Interviewer: The target is an ABM domain-containing protein from the TACK group: MINVGFYYKVKRGFEKDFENKFKEVLSYLRANADGFVDAKLYKNVDEPSEYLIYSVWRDLDSFKKFVSSSAYKNTVNYGKSIIESKPIHRILQEIND

The starting binder is an antibody Fv: VH: QVQLQESGPGLVKPSETLSLTCTVSGFSVTDGRLHWVRQAPGKGLEWLGVILSTGKAFYNTPFTSRLTISVDTSKNQFSLKLSSVTAADTAVYYCARGTRSTIFHWGQGTLVTVSS VL: EIVLTQSPDFQSVTPKEKVTITCRASQSVLEYLHWYQQKPDQSPKLLIKHATTLESGIPSRFSGSGSGTDFTLTINSLEAEDAATYYCQQTYSVLTTFGQGTKLEIK

Predicted structure:
């Protein structure tokens, strides 16, 4: 399994719009994204307009297929209207003992 | 060949629990997505819910408090329980199997009448 | 909830004519829109998947078009056996929904 963190800074006043869009995208991922496992939205307690979307995928190819999809492109295009800058993302491996 | 067959009582009294089983062959209940859909007499199709291969279920909003979908892997079956039924729950109930993006194998349907 | 609104609710049609049924989604569902046919006392039958892809074994007189919010099912040269109720379904969301149905009858 692989882990992906997307870090966003949302324009003031658009926090609920961002949270609602996450719920829609999560429902889409559950329905249509092969290899999608789960995702969660976290709000930065010190910077309330900052968010992390943490997602889990079966493998890197599954994640790459999603980011190449029209669903992802449409989500990014919507996001441009409500986020302050392009999000940063990290692809992460869980480290176990 | 894939087959789905609904079974259960055709008559249920108001306020009781409607319980149906779908027996599947030609595939495992842990494979694909398993849906329940109903159709009241003379009405359209109403999606009730789905259980995913992970065991996670999602329900249509009006039914979230009354509906349970579950799987019995040992019998290759999945089931529906709808609590506190009324005459409005009288319908033909279909079980169905689909891929992530479609429903393409339907059961034959079973009529359940809720009558006082 | 993603609402699908079909038009018309009912249509009486003459054989050999072209028939068009529309489905409008309350929000974009991309290409995740499917069409079913249901004849009296039968289970629904998948006709078109992913807006435009004809299901195996379905006659070529059936076609689908559209994406996003506006979708069309077309029957070119209607046959008597096409008298049925037609439903659209979206699977963009794990909370799938059906349109209210369009009933076709033969004149």
């Amino acid at each position: 399994m692989i882990n992906v963190g997307f870090y966003y800074k949302v324009k003031r006043g658009f926090e609920k719009d961002f949270e609602n869009k996450f719920k829609e995208v999560l429902s889409y991922l559950r329905a249509n994204a092969d290899g999608f496992v789960d995702a969660k939205l976290y709000k930065n307690v010190d910077e309330p307009s900052e968010y992390l979307i943490y997602s889990v995928w079966r493998d890197l190819d599954s994640f790459k297929k999603f980011v190449s999809s029209s669903a992802y492109k449409n989500t990014v295009n919507y996001g441009k209207s409500i986020i302050e800058s392009k999000p940063i993302h990290r692809i992460l491996q869980e480290i176990n003992d | 060949q894939v087959q789905l067959q609904e079974s259960g009582p055709g008559l249920v009294k108001p306020s009781e629990t409607l319980s149906l089983t779908c027996t599947v062959s030609g595939f495992s209940v842990t494979d694909g997505r398993l849906h329940w859909v109903r159709q009241a007499p003379g009405k359209g199709l109403e999606w009730l819910g789905v259980i995913l291969s992970t065991g996670k279920a999602f329900y249509n909003t009006p039914f979230t408090s009354r509906l349970t979908i579950s799987v019995d892997t040992s019998k290759n079956q999945f089931s529906l329980k709808l609590s506190s039924v009324t005459a409005a729950d009288t319908a033909v109930y279909y079980c169905a199997r689909g891929t992530r993006s479609t429903i393409f194998h339907w059961g034959q349907g079973t009529l359940v009448t809720v009558s006082s | 909830e993603i609402v699908l609104t079909q038009s018309p609710d009912f249509q009486s049609v003459t054989p050999k004519e072209k028939v068009t049924i529309t489905c409008r989604a309350s929000q974009s569902v991309l290409e995740y829109l499917h069409w079913y046919q249901q004849k009296p006392d039968q289970s629904p039958k998948l006709l078109i998947k992913h807006a435009t892809t004809l299901e195996s074994g379905i006659p070529s007189r059936f076609s689908g078009s559209g994406s996003g919010t506006d979708f069309t099912l077309t029957i070119n040269s209607l046959e008597a056996e096409d008298a049925a109720t037609y439903y659209c379904q979206q699977t963009y969301s794990v909370l799938t929904t059906f349109g209210q149905g369009t009933k076709l009858e033969i004149k």

Where do they meet?

Designer: Mostly along the target helix carrying E24, S27, Y28, R30, A31 and N32. Light CDR3 hydrogen-bonds to E24, S27 and N32, light Y32 meets Y28, and heavy R33 and F58 engage R30. Heavy R100 lies against target N32, A33 and D34, while light L30 reaches target A71. Numbering runs sequentially along each chain. All structures and binding effects here are predicted by computation, and none is measured.

Interviewer: With that design as the template, what does heavy R33→W/F58→W with light L30→F/Y92→K do?

Designer: Predicted affinity is lower. In the template, heavy R33 hydrogen-bonds to the backbone of target R30 and A31, and light Y92 rests on target E24 and Y28. Tryptophan and lysine may reproduce those contacts poorly, but the candidate has no reliable pose to check.

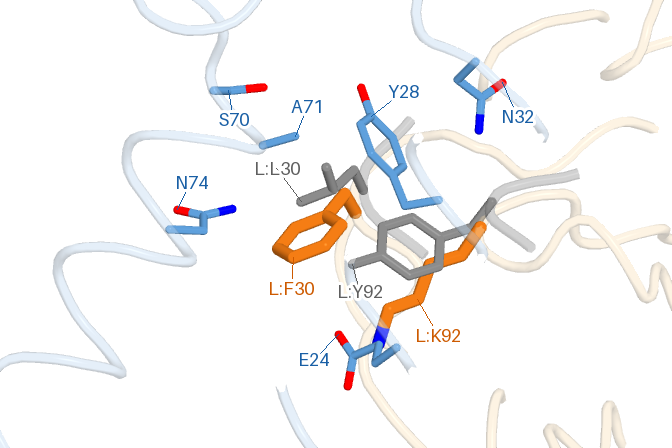
Light Y92→K/L30→F overlaid on the template's pose near target E24, Y28 and A71, with old side chains gray, new ones orange and target residues blue. These views use one predicted model apiece and draw its polar contacts as dashes; the text counts only contacts that most of the models share.

Interviewer: And heavy F58→W/R100→H with light Y92→K/V94→H?

Designer: It comes out behind in the prediction. Light V94 sits against target R30 and A31, where a larger, more polar histidine may fit badly. The new contacts are uncertain, however, and any of the four substitutions could contribute.

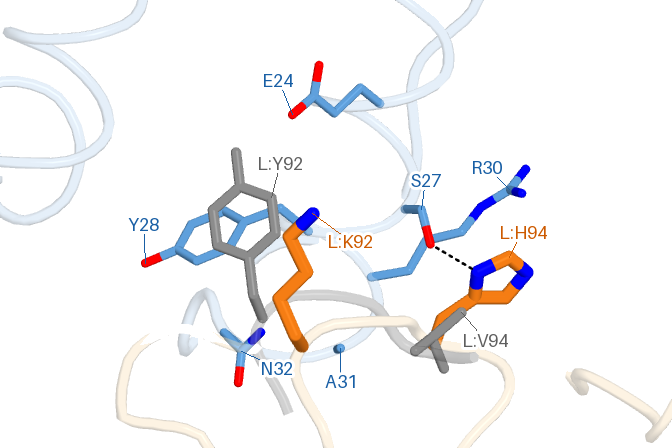
Light Y92→K/V94→H beside target E24, Y28, R30 and A31.

Interviewer: What about heavy R100→E alone?

Designer: That is computed to be unfavorable. Arginine lies along target N32, A33 and D34, so glutamate would bring a negative charge toward the acidic D34. Repulsion is plausible in this template, though the glutamate's placement is unresolved.

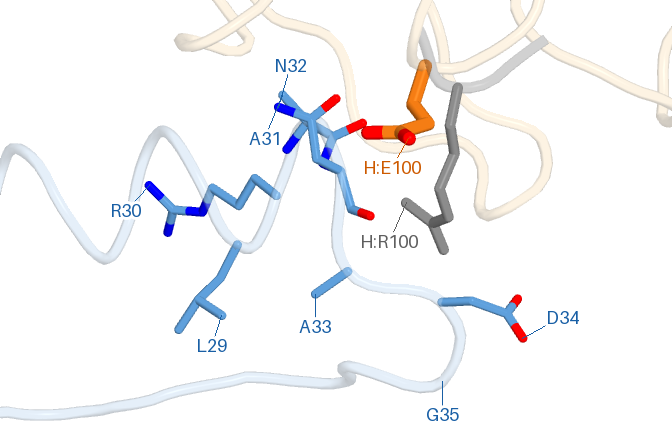
Heavy R100→E overlaid on the template's pose near target N32, A33 and D34.

Interviewer: How does heavy S101→R with light Y32→G/S93→T fare?

Designer: Predicted affinity decreases. Light Y32 hydrogen-bonds to target Y28 and lies against Y28 and N32, and glycine has no side chain to do either. Light S93 bonds to target S27, while heavy S101 only grazes target N32. The missing ring is a reasonable suspect, but no dependable pose confirms it.

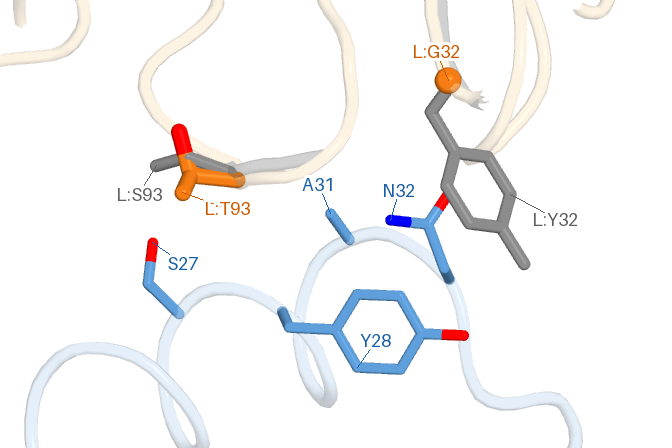
Light Y32→G/S93→T overlaid on the template's pose near target S27, Y28 and N32.

Interviewer: What does light V94→N do by itself?

Designer: The candidate is predicted to bind more weakly. Valine's backbone hydrogen-bonds to target S27, and the residue nestles against target R30 and A31. Asparagine cannot be placed with confidence, but I infer that its polar amide suits that spot less than a hydrocarbon does.

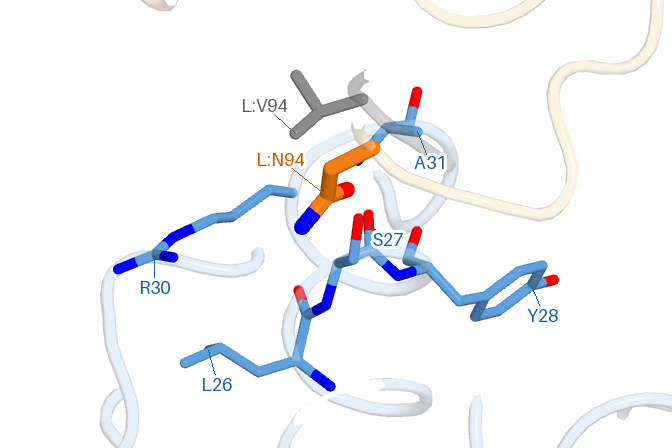
Light V94→N overlaid on the template's pose near target S27, R30 and A31.

Interviewer: And heavy R33→K/L52→W/F58→H with light Y32→L?

Designer: Predicted affinity is lower. All three heavy positions border target R30, and lysine offers fewer hydrogen-bond donors than arginine. Leucine also lacks the hydroxyl that light Y32 can offer target Y28. With no clear pose, these effects cannot be separated.

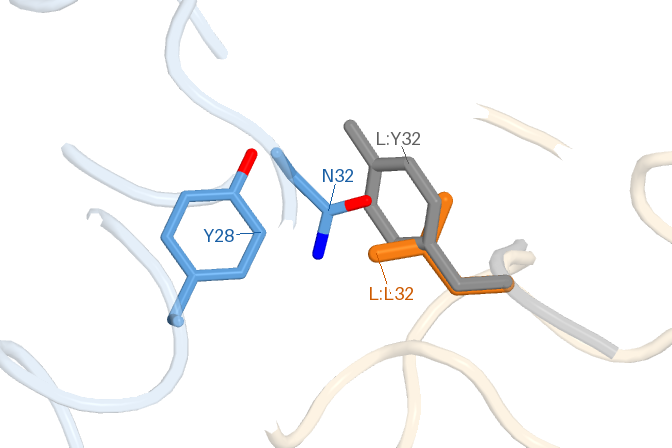
Light Y32→L overlaid on the template's pose near target Y28 and N32.

Interviewer: What about heavy R100→E/I103→L with light Y32→L/V94→I?

Designer: It comes out ahead in the prediction and becomes the template. Light I94 keeps the backbone bonds to target S27 and now leans on S27 as well as R30 and A31. Light L32 still touches target Y28 but loses the hydrogen bond and the N32 contact. Neither heavy E100 nor L103 touches the target steadily.

Isoleucine's extra carbon may improve the fit, though no candidate isolates it. Notice that heavy R100→E, computed to be unfavorable alone, is carried forward in this combination.

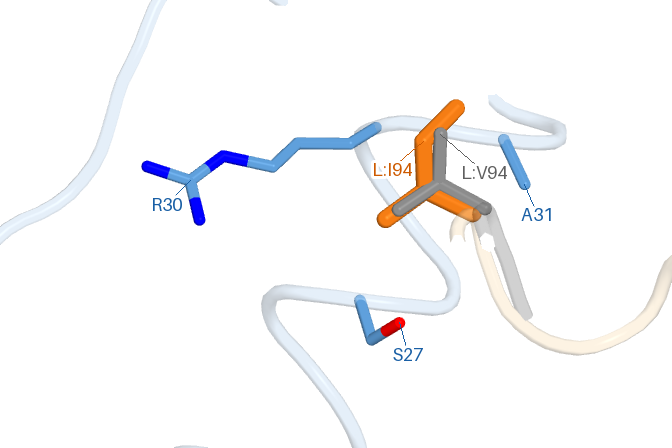
Light V94→I beside target S27, R30 and A31.

Interviewer: From this template, what does heavy A57→P with light L30→I/L32→Y do?

Designer: Predicted affinity decreases sharply. Light L30 rests on target A71, and isoleucine branches closer to the backbone. Heavy A57 has no stable target contact, but proline could distort its loop, while light Y32 restores the starting residue. The pose is uncertain, and the contacts do not explain so large a drop.

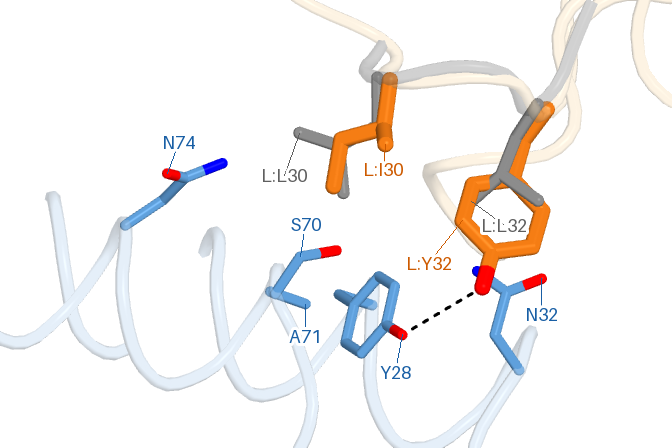
Light L30→I/L32→Y beside target Y28, N32 and A71.

Interviewer: And heavy R33→F with light Y92→N/S93→D?

Designer: This candidate is predicted to bind far more weakly. Phenylalanine's side chain cannot donate heavy R33's hydrogen bonds to the target backbone. Asparagine removes the ring covering target E24 and Y28, and aspartate puts a charge where serine bonds to target S27. Each could matter, but the new arrangement is unresolved.

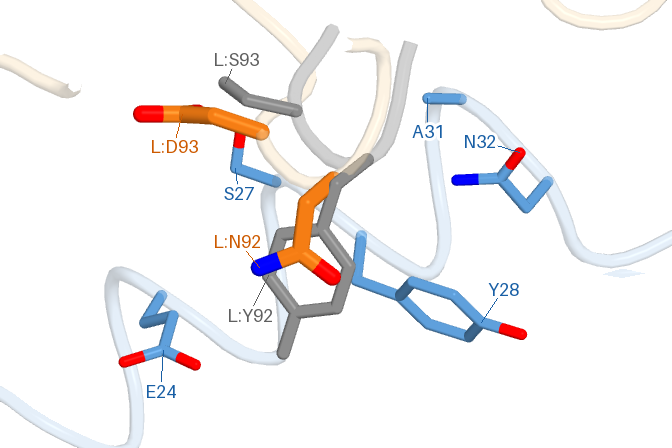
Light Y92→N/S93→D overlaid on the template's pose near target E24, S27 and Y28.

Interviewer: How about heavy K56→Q with light T91→N/I94→H?

Designer: It falls far behind in the prediction. Glutamine would remove a positive charge near target R30, but any benefit seems outweighed. Light T91 bonds to target N32 through its backbone, and light 94 again trades a hydrocarbon for a polar group. Lacking a trustworthy pose, I can only suspect that the light loop fits less well.

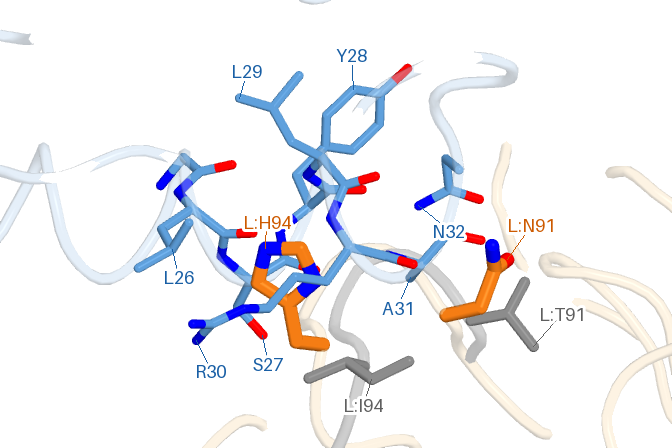
Light I94→H/T91→N overlaid on the template's pose near target S27, R30, A31 and N32.

Interviewer: What happens with heavy K56→Q and light Y92→I/I94→L?

Designer: Predicted affinity is lower. Light I92 only brushes the helix, losing tyrosine's packing and the hydrogen bonds to target E24 and N32. Light L94 keeps the backbone bonds to target S27 but no longer presses against it.

These losses apparently outweigh several gains. The like-charge pairing at heavy 56 disappears, heavy R33 bonds to the backbone of target A33, heavy L52 settles on target R30, and light E31 bonds to target S70.

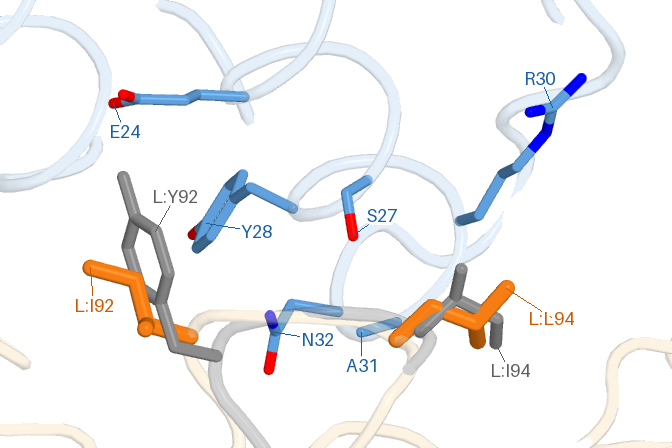
Light I94→L/Y92→I beside target E24, S27, Y28 and N32.

Interviewer: And heavy F58→N alone?

Designer: That is computed to be strongly unfavorable. Phenylalanine lies against target R30, and an aromatic ring suits both arginine's long hydrocarbon stem and its flat, charged tip. No convincing pose emerges, but this single substitution suggests that a small amide cannot replace that surface.

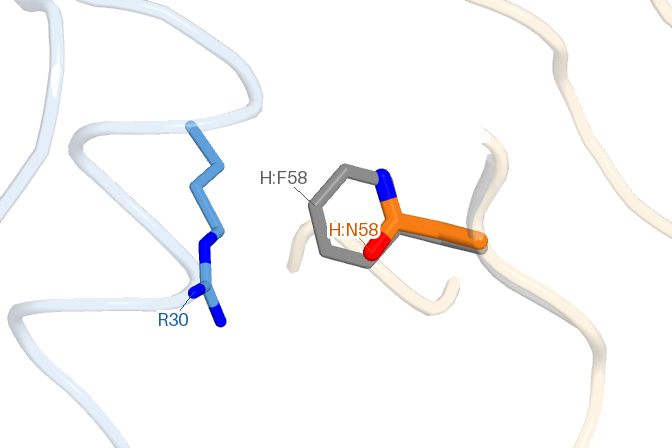
Heavy F58→N overlaid on the template's pose near target R30.

Interviewer: What about heavy T102→S alone?

Designer: Predicted affinity increases, and this becomes the template. Threonine makes no lasting target contact, whereas serine hydrogen-bonds to target N32, perhaps because losing the methyl frees the hydroxyl to turn. Heavy L52 also closes onto target R30. There are apparent costs too: heavy E100 approaches the like-charged target D34, and light I94 loses its packing against target S27.

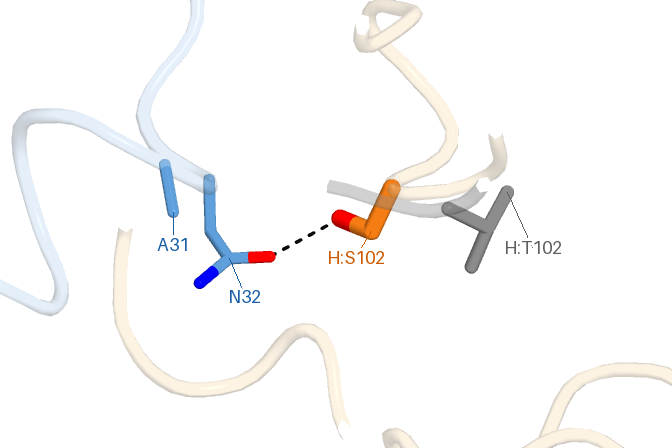
Heavy T102→S near target A31 and N32, with the old binder overlaid on the new pose.

Interviewer: How does heavy T30→S/T54→N with light L32→Y compare?

Designer: Predicted affinity is essentially unchanged, so the template stays. Light Y32 regains its hydrogen bond to target Y28 and its contact with N32. Heavy 30 still has no steady contact, and heavy 54 still skims target V37. The contacts do not explain why the added bond brings no net gain.

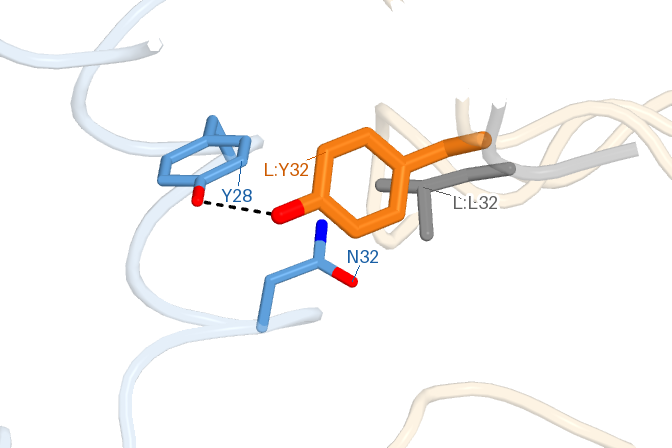
Light L32→Y beside target Y28 and N32.

Interviewer: And heavy F58→Y/S102→D with light T91→S?

Designer: Predicted affinity is much lower. Heavy S102 and the backbone of light T91 both bond to target N32, so an added charge or a lost methyl might disturb that region. Tyrosine also adds a hydroxyl to the ring beside target R30. The geometry is too uncertain to single out a cause.

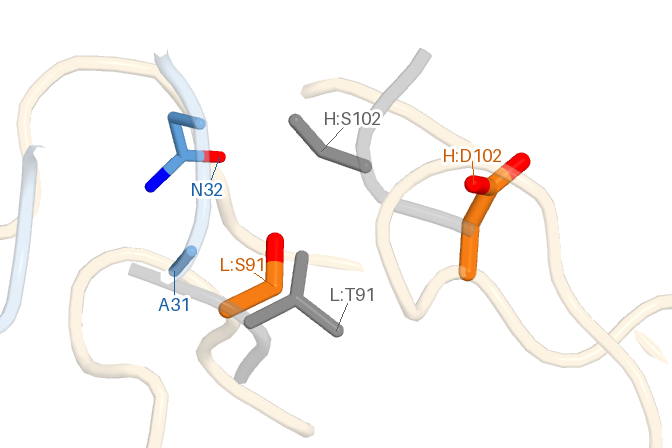
Light T91→S and heavy S102→D beside target A31 and N32.

Interviewer: What does heavy F58→H with light Y92→R/S93→E do?

Designer: It is predicted to bind much more weakly. The ring against target R30 becomes smaller and more polar, and charged residues replace the neutral partners of target E24, Y28 and S27. Arginine could in principle pair with target E24, but no reliable pose supports that.

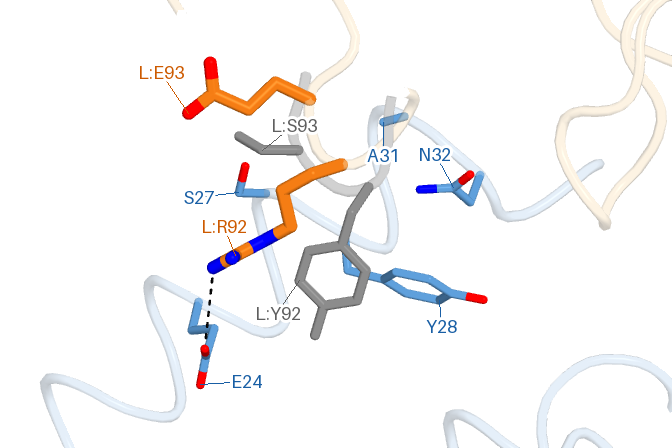
Light Y92→R/S93→E beside target E24, S27 and Y28.

Interviewer: And heavy T54→N/G98→F with light L32→Y?

Designer: Predicted affinity is higher, making this the template. Light Y32 recovers its bond to target Y28 and its contact with N32, while heavy N54 only grazes target V37. Heavy R33 gains a salt bridge with target D34, and heavy E100 no longer sits close to that acid, although heavy S102 loses its bond to target N32.

Heavy 98 has no steady target contact as either residue. Since the other two substitutions give no net gain alongside heavy T30→S, phenylalanine may help indirectly by reshaping the loop, but it is never tested alone.

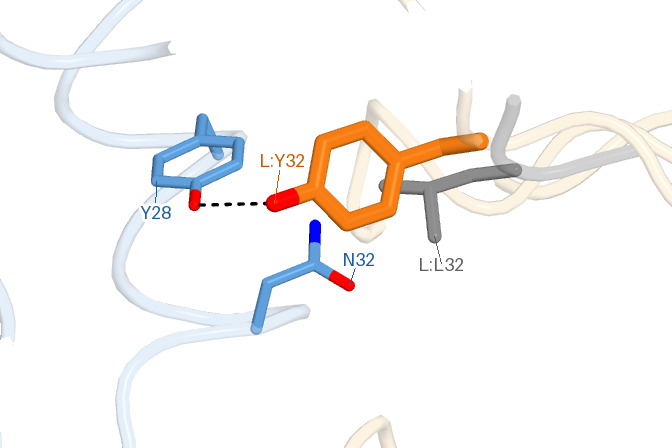
Light L32→Y with target Y28 and N32.

Interviewer: Which design is best overall?

Designer: That candidate, with this sequence: VH: QVQLQESGPGLVKPSETLSLTCTVSGFSVTDGRLHWVRQAPGKGLEWLGVILSNGKAFYNTPFTSRLTISVDTSKNQFSLKLSSVTAADTAVYYCARFTESSLFHWGQGTLVTVSS VL: EIVLTQSPDFQSVTPKEKVTITCRASQSVLEYLHWYQQKPDQSPKLLIKHATTLESGIPSRFSGSGSGTDFTLTINSLEAEDAATYYCQQTYSILTTFGQGTKLEIK

It carries heavy T54→N/G98→F/R100→E/T102→S/I103→L and light V94→I, with light 32 back to tyrosine. It is predicted to bind far more tightly than the start, and confidence in its modelled interface is moderate.

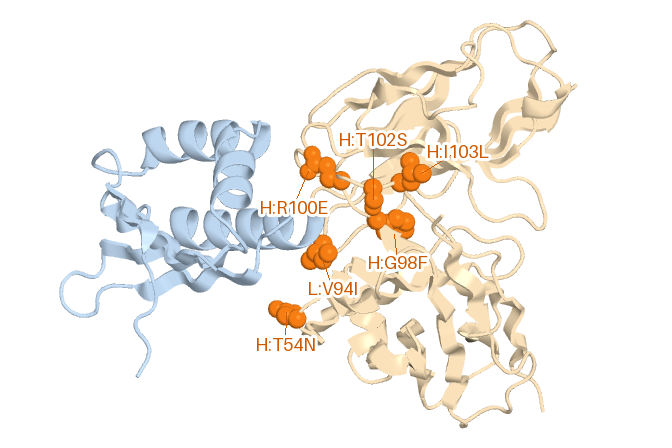
The final complex, with the target pale blue, the binder pale orange and side chains that differ from the start as orange spheres.

Interviewer: What does this target want from a binder?

Designer: The predictions favor light CDR3 held along the target helix, with backbone bonds from light 91, 92 and 94 to target N32 and S27. They favor tyrosine at light 92 against target E24 and Y28, serine at light 93 for target S27, and a branched hydrocarbon at light 94, isoleucine in the best design. Light 32 can cover target Y28 with tyrosine or leucine, and light L30 rests on target A71 and N74.

On the heavy chain, they favor F58 and L52 against target R30, and R33 bonding to the target backbone and D34. Heavy CDR3 leaves room for change, even at positions without direct contact.

They disfavor asparagine at heavy 58 or light 94, each shown by a single substitution. Every candidate replacing heavy R33 or light L30, T91, Y92 or S93 also comes out behind in the prediction, but those substitutions always come in groups, so the case for each position is less certain.